Client: Which surface does my binder cover? The target is a bacterial DUF7700 domain-containing protein, and the binder is a 79-residue minibinder.

Target: MTQYTEYFGGTEYRFTLTHAGKLYPGDPFPHVEEHTTYYPAGVIAFGVEGRVLPEGELGGPTLHIFDTATGQEYLRFDAFPGFEHYHYLMPGVSNHVVGFDGAANGDFVTWLLDRVKHALPQLLGQTGGAGLVPQLDAKLVKDALAPIEAALRHSELSLANLRTARNI

Starting binder: MSEREREATEAAKLALEEIRRLAEEAGDPNAGNFDVISREAFEILEEAIREVFKDVPGLTDSDAQYYIPYAVDKALEEQ

Folding the sequences together gives this model.
Amino acid sequence: MTQYTEYFGGTEYRFTLTHAGKLYPGDPFPHVEEHTTYYPAGVIAFGVEGRVLPEGELGGPTLHIFDTATGQEYLRFDAFPGFEHYHYLMPGVSNHVVGFDGAANGDFVTWLLDRVKHALPQLLGQTGGAGLVPQLDAKLVKDALAPIEAALRHSELSLANLRTARNI
Amino acid sequence: MSEREREATEAAKLALEEIRRLAEEAGDPNAGNFDVISREAFEILEEAIREVFKDVPGLTDSDAQYYIPYAVDKALEEQ
């Protein structure tokens, strides 16, 4: 087990990696505001974004989880065909990227929504947003999931349609 | 896999070999373990990936970084 130390909010945290993945320094690329639809859920807000990387070969629907008060992003689920993965974020500090095993776990969107529905406190607890956990409103989170699923699965967010819509 | 993605994967392979070699020279018992990417290792990866994308119009240096987790993942699968 690999152990590492992070500083966040002036506090030293010591972690053991508990999931297969890679811990990168710094932040992932920020979301594109004009491509993101927001779904409020109390102290967090969800964002659904259609992402296309430059050169256009990788992309798809992304679910972001933000701190409502600060706009900081703590969790990201990239439903990119051929490279499904997710992030635990310590903003300004580290970006823990974990690959998704579809053979073991099935459909990524189904899996991520199940994790958010049933395990959001545990997921958020691995991020710079751990302090939000006591303030989560489970009803608000649950009520947001159906429209989020519809958006994530909408054909307009497929990589092919994103490329067409953005002329890439 | 596009040609650019193949180039990025190959660049990541070479960068990871250089990172492993530098760690071995420094006596790091974790040489070849890429679970935690140090700032120094990330800079080697950034330079390798930036070179692959250097001539793409409209792509910034920070946009090229977006491919690093993908390229590293693919490079390690091909070993």

Consultant: It covers a patch of strands and loops, including the target's Lys22 to Pro25, Phe29, Arg51 to Leu58, and Phe83. All structures and binding effects here are computed, not measured, and may be mistaken. Each design is compared with the parent, the best so far.

Client: The binder's Arg39 rests on target Pro25, Ile68 grazes Tyr24, and Tyr70 meets Leu58 and Phe83. Is predicted binding worse or better with R39E/I68F/Y70F?

Consultant: Far worse. No reliable pose emerges, and the charge reversal can't be separated from the aromatic changes.

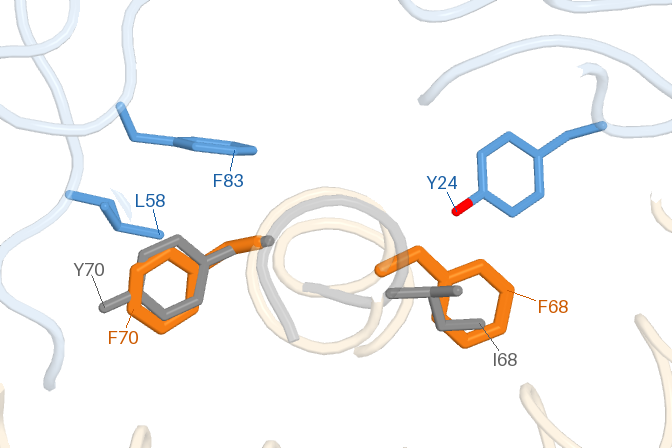
Y70F and I68F near target Tyr24, Leu58 and Phe83, with old side chains gray, new ones orange and target residues blue. These views use one predicted model apiece and draw its polar contacts as dashes; a bond that most other predictions lack is treated as absent in the text.

Client: Say we engineer in F34Y/D35A/L76I. Binder Phe34 grazes target Lys22, Leu76 leans on it, and Asp35 hydrogen-bonds to Thr2 and pairs backbones with Leu23. Predicted gain, loss or no real change?

Consultant: A large loss, with no dependable pose. Alanine can still pair backbones, but may change the loop's preferred shape.

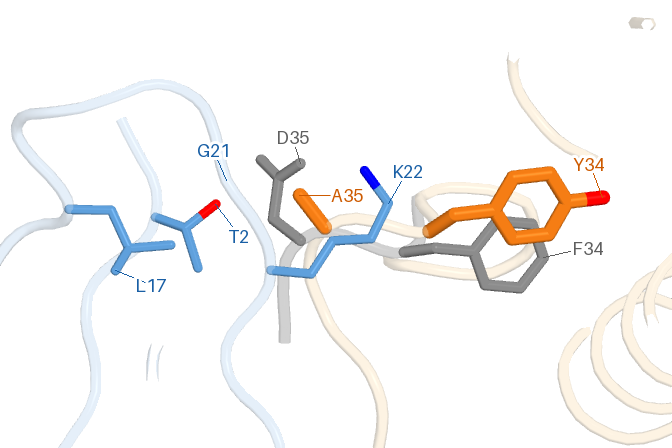
D35A and F34Y overlaid on the parent's pose, near target Thr2, Gly21 and Lys22.

Client: Is S2I/F34L/S62D expected to enhance or reduce affinity? Binder Ser2 touches target Glu57, while Phe34 and Ser62 only brush Lys22 and Phe29, respectively.

Consultant: It is expected to reduce it sharply. Ile2 and Leu34 keep the old contacts, Asp62 has no steady partner, and binder Tyr67 leaves target Leu53. These small shifts don't fully explain the drop.

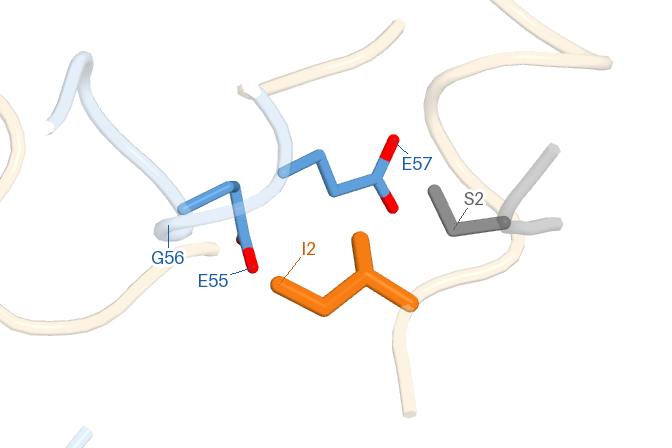
S2I near target Glu55, Gly56 and Glu57, with the parent overlaid on the new pose.

Client: What happens with I37A/F53M/Y70F? Binder Ile37 pairs backbones with target Leu23 and covers Tyr24 and Pro25. Phe53 lies against target Glu55, and Tyr70 against Leu58 and Phe83.

Consultant: Predicted binding falls steeply, leaving no trustworthy pose. Alanine may be too small to cover the target's Tyr24.

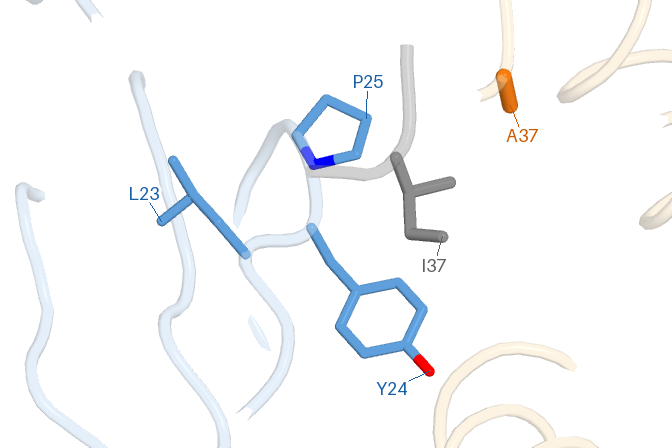
I37A overlaid on the parent's pose, near target Leu23, Tyr24 and Pro25.

Client: Binder Glu5 sits against the like-charged target Glu57, Asp35 bonds to Thr2 and Leu23, and Val56 touches Glu55. Is E5N/D35Q/V56E predicted to be worse or better?

Consultant: Much worse, and its placement is uncertain. Removing one like-charge pairing may just introduce another, between binder Glu56 and target Glu55.

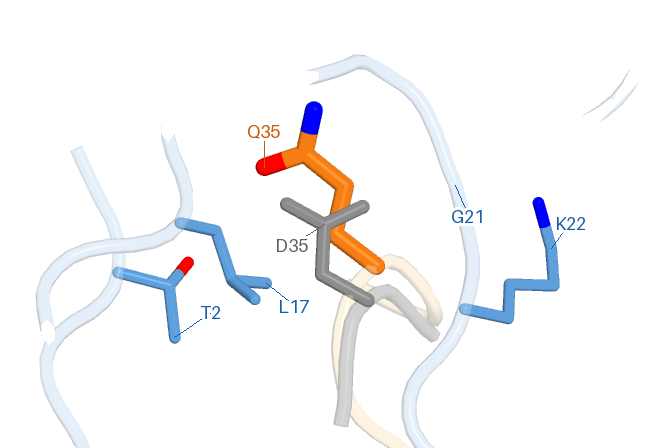
D35Q overlaid on the parent's pose, near target Thr2, Gly21 and Lys22.

Client: Suppose we make I37F/D61S/Y66N. Binder Ile37 lies along target Leu23 to Pro25, and Asp61 has no steady partner. Tyr66 touches target Phe29 and Leu53 and hydrogen-bonds to Arg51. Gain or loss?

Consultant: A predicted gain, making this the parent. Phe37 keeps the backbone pairing and lies against target Lys22 and Tyr24. Asn66 still reaches Phe29, Leu53 and Arg51, while Ser61 remains unengaged. A broad ring at 37 and a compact polar group at 66 may fit better, though neither is tested alone.

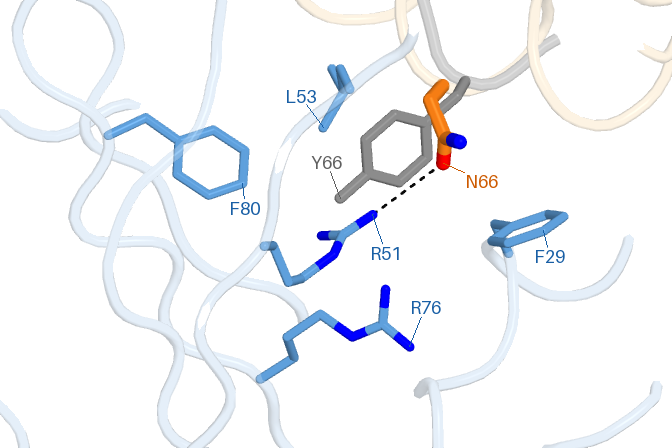
Y66N near target Phe29, Arg51 and Leu53.

Client: In this parent, Phe53 touches target Glu55, Leu59 touches Pro54, and Asp73 forms a salt bridge with Lys22. Should F53K/L59D/D73F enhance or reduce affinity?

Consultant: A strong reduction is expected, with no settled pose. Phenylalanine can't make that salt bridge, and the new charges replace greasy side chains that may also support the fold.

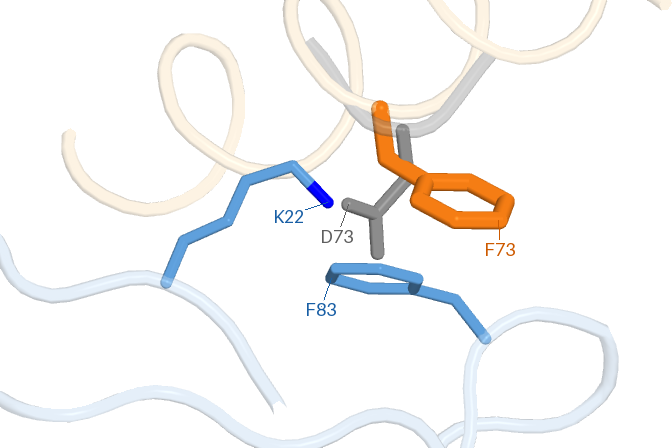
D73F overlaid on the parent's pose, near target Lys22 and Phe83.

Client: Binder Val36 contacts target Leu23, Leu59 contacts Pro54, and Tyr70 contacts Leu58 and Phe83. What happens with V36W/L59E/Y70M?

Consultant: Predicted binding drops heavily, and the pose is unresolved. Tryptophan may crowd the loop, and charge at 59 may again suit the target's proline poorly.

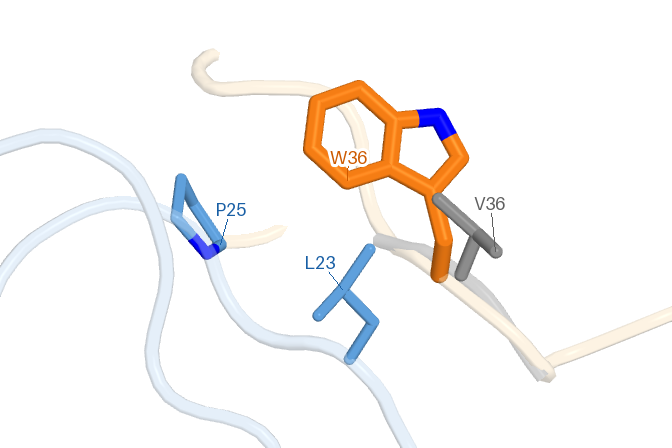
V36W overlaid on the parent's pose, near target Leu23 and Pro25.

Client: Is binding worse or better with D35E/R39Y/F42Y? Binder Asp35 pairs backbones with target Leu23, Arg39 rests on Pro25, and Phe42 covers Tyr24 and Pro25.

Consultant: Far worse in the prediction, without a credible pose. Placing tyrosines around the target's Pro25 could crowd it or bury a hydroxyl.

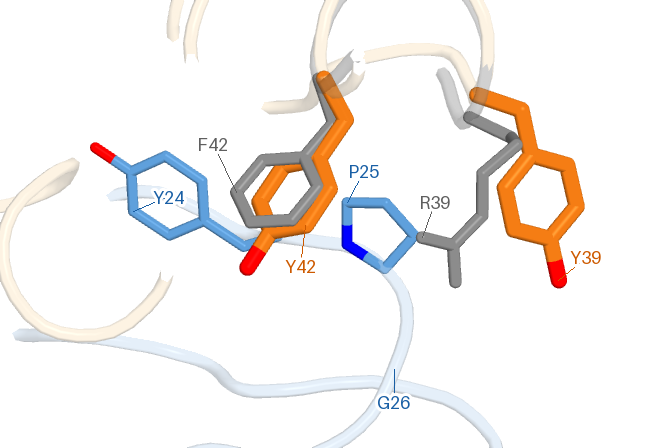
F42Y and R39Y overlaid on the parent's pose, near target Tyr24, Pro25 and Gly26.

Client: Say we introduce S2A/F34K/K74L. Binder Ser2 touches target Glu57, Phe34 skims Lys22, and Lys74 skims Gly82. Gain, loss or no real change?

Consultant: A large predicted loss, with no convincing pose. Such light contacts don't explain it; perhaps Phe34 supports the binder's own structure.

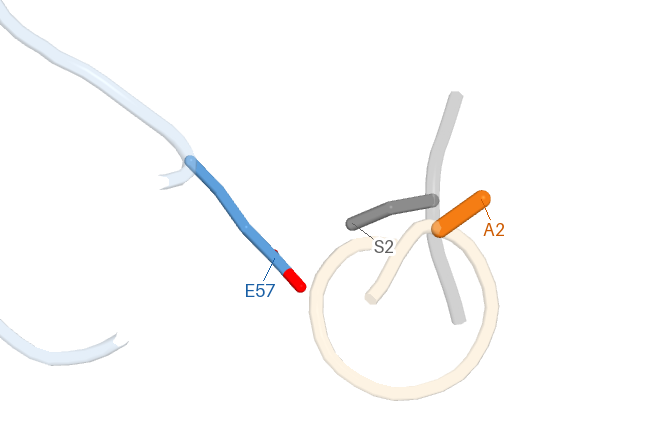
S2A overlaid on the parent's pose, near target Glu57.

Client: Binder Glu5 is near target Glu57, and Ser38 grazes Pro25. Tyr67 covers target Leu53, Pro54 and Leu58 and hydrogen-bonds to Pro54's backbone. Is E5L/S38T/Y67L expected to enhance or reduce affinity?

Consultant: Neither, so the parent stays. Leu5 touches target Glu57 and Leu58, and Thr38 still grazes Pro25. Leu67 gives up Leu58 and the hydrogen bond. Relieving repulsion at 5 may offset that.

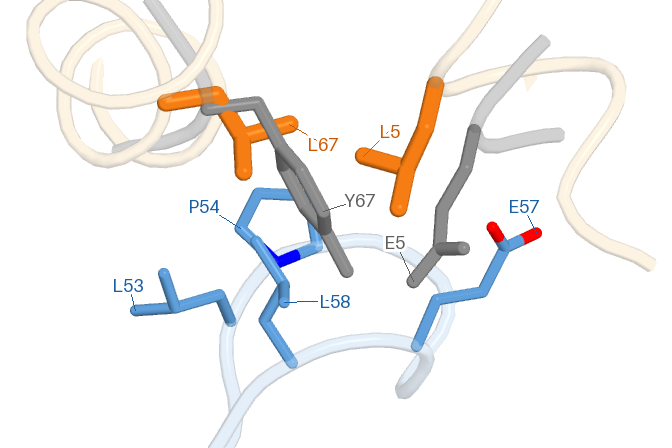
Y67L and E5L near target Leu53, Pro54, Glu57 and Leu58.

Client: What happens with M1S/N66D/Y67W? Binder Met1 has no steady contact, Asn66 meets target Phe29, Leu53 and Arg51, and Tyr67 spans Leu53, Pro54 and Leu58.

Consultant: Predicted binding rises, and this becomes the parent. Asp66 forms a salt bridge with target Arg51 and hydrogen-bonds to Phe29's backbone. Trp67 keeps the tyrosine's contacts, including the hydrogen bond, while Ser1 brushes Glu57. The charge pairing and broader ring are both plausible contributors.

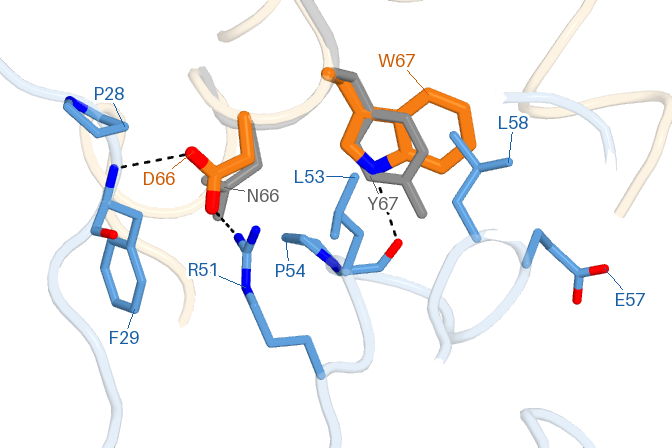
Y67W and N66D near target Phe29, Arg51, Leu53, Pro54 and Leu58.

Client: Binder Ser38 grazes target Pro25, Val56 touches Glu55, and Trp67 holds Leu53, Pro54 and Leu58. Is S38T/V56E/W67L worse or better?

Consultant: Worse, by the prediction. Thr38 changes little, Glu56 loses steady contact, and Leu67 again forfeits target Leu58 and the hydrogen bond. This time no mutation at 5 is there to compensate, and Glu56 may be repelled by target Glu55.

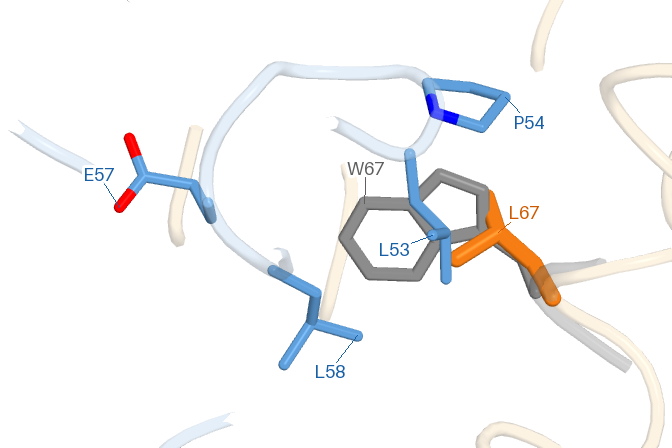
W67L near target Leu53, Pro54 and Leu58.

Client: Suppose we build S38T/I44L/Q65F. Binder Ser38 brushes target Pro25, Ile44 has no steady target contact, and Gln65 brushes Asp27 and Phe29. Gain or loss?

Consultant: A large predicted loss, with no firm pose. Leu44 might disturb the fold, or Phe65 might not fit in this setting.

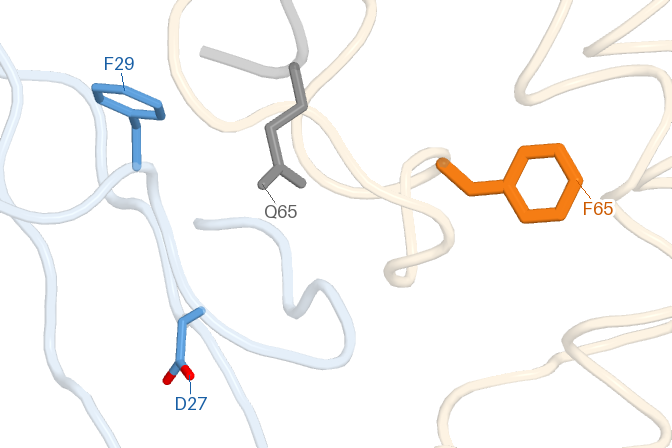
Q65F overlaid on the parent's pose, near target Asp27 and Phe29.

Client: Binder Phe37 lies along target Lys22 to Tyr24, Phe42 covers Tyr24 and Pro25, and Asp66 engages Phe29, Leu53 and Arg51. Would F37L/F42H/D66T enhance or reduce affinity?

Consultant: It is expected to reduce it greatly. None of the new residues holds a steady contact. Giving up the phenylalanines and the salt bridge together probably weakens separate anchors at once.

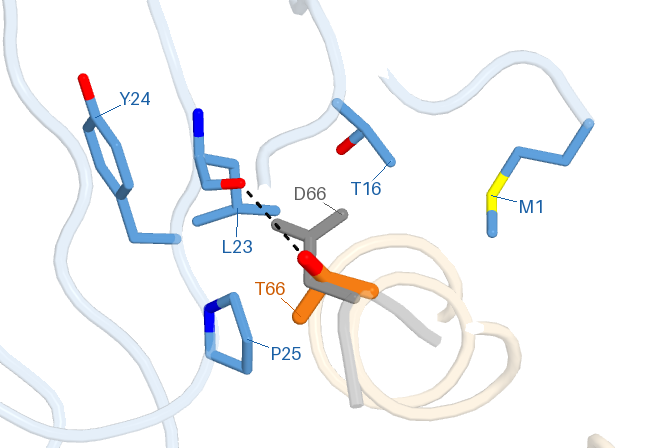
D66T with target Leu23, Tyr24 and Pro25, the parent overlaid on the new pose.

Client: What happens with S38T/Q65F/P69V? Binder Ser38 skims target Pro25, Gln65 skims Asp27 and Phe29, and Pro69 sits on Tyr24 and Val97.

Consultant: Predicted binding goes up, giving a new parent. Phe65 nestles among target Tyr24, Phe29, His87 and Asn95, Val69 adds Phe83, and Thr38 still skims Pro25. Binder Arg39 gains a salt bridge to target Asp27 and Ser61 bonds to Pro28's backbone, although Glu46 nears the like-charged Asp27, and Asp63 and Asp66 leave Phe29.

The ring appears to fill an aromatic pocket, and replacing proline may relax its helix. Since S38T/Q65F fared badly alongside I44L, either that mutation is harmful or this pair needs Val69.

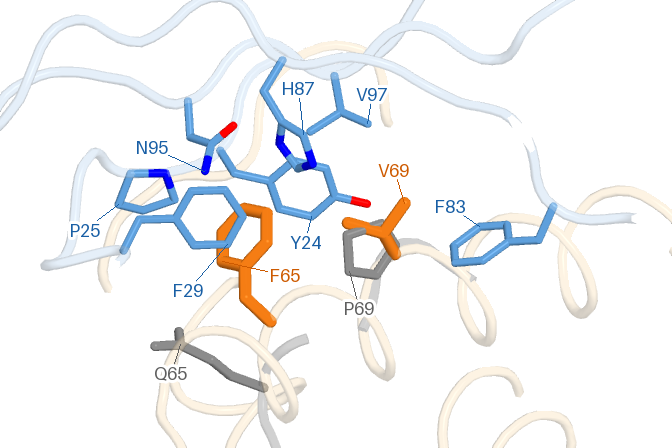
Q65F and P69V near target Tyr24, Phe29, Phe83, His87, Asn95 and Val97.

Client: Binder Arg4 now forms a salt bridge with target Glu55, while Phe34 and Leu76 graze Lys22. Is R4E/F34L/L76M worse or better?

Consultant: Far worse in the prediction, with no reliable placement. Glu4 would turn attraction into repulsion, though every design altering Phe34 has also fared badly.

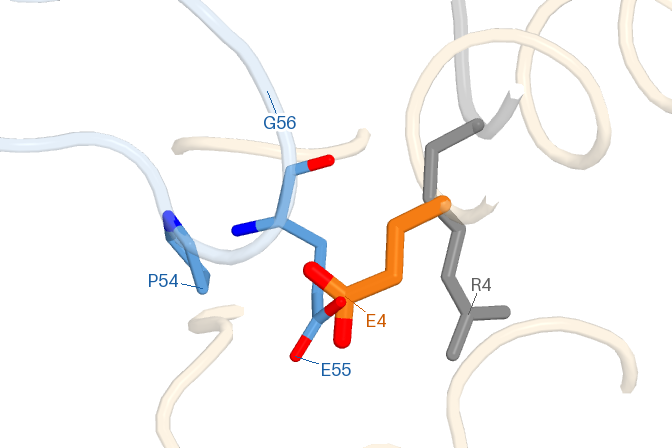
R4E overlaid on the parent's pose, near target Pro54, Glu55 and Gly56.

Client: Say we make D35N/F53M/F65E. Binder Asp35 pairs backbones with target Leu23, Phe53 touches Glu55, and Phe65 sits among Tyr24, Phe29, His87 and Asn95. Gain or loss?

Consultant: A large predicted loss. Asn35 keeps its pairing, but Met53 lets go, and Glu65 reaches only target Pro28 and Phe29's backbone. Binder Arg39 also loses its salt bridge. Vacating the aromatic pocket is a likely cause.

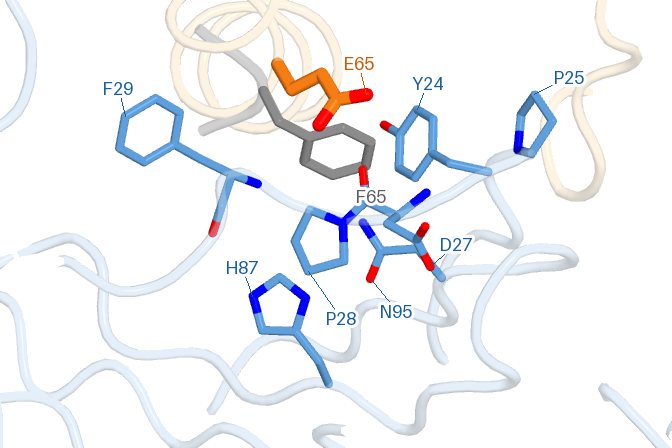
F65E near target Tyr24, Pro28, Phe29, His87 and Asn95.

Client: Which design is best overall?

Consultant: The one carrying M1S/I37F/S38T/D61S/Q65F/Y66D/Y67W/P69V. It is predicted to bind far better than the start, with a confidently modelled interface.

Final binder: SSEREREATEAAKLALEEIRRLAEEAGDPNAGNFDVFTREAFEILEEAIREVFKDVPGLTSSDAFDWIVYAVDKALEEQ

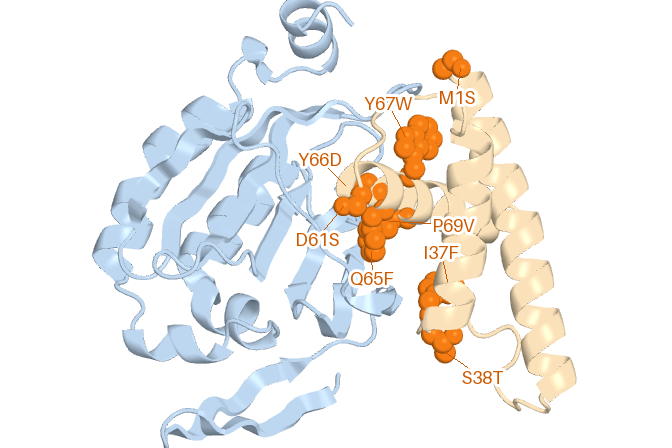
The final complex, with the target pale blue, the binder pale orange and side chains that differ from the start as orange spheres.

Client: So what does this target want from a binder?

Consultant: The predictions favor hydrophobic cover around the target's Tyr24, from the binder's Phe37, Phe42, Phe65 and Val69, with binder residues 35 and 37 pairing backbones with target Leu23. They favor a large ring that can donate a hydrogen bond at 67, against target Leu53, Pro54 and Leu58, with binder Tyr70 covering Phe83.

Charges should be complementary. Binder Asp63 and Asp66 pair with target Arg51, and Asp66 also hydrogen-bonds to His85 and His87. Binder Asp73 meets target Lys22, Arg39 meets Asp27, and Arg4 meets Glu55.

The predictions argue against adding acids near the target's Glu55, putting charge at binder positions 59 or 65, shrinking 37, or disturbing Phe34 and Asp35. Because the mutations come in groups, each single-position preference remains an inference.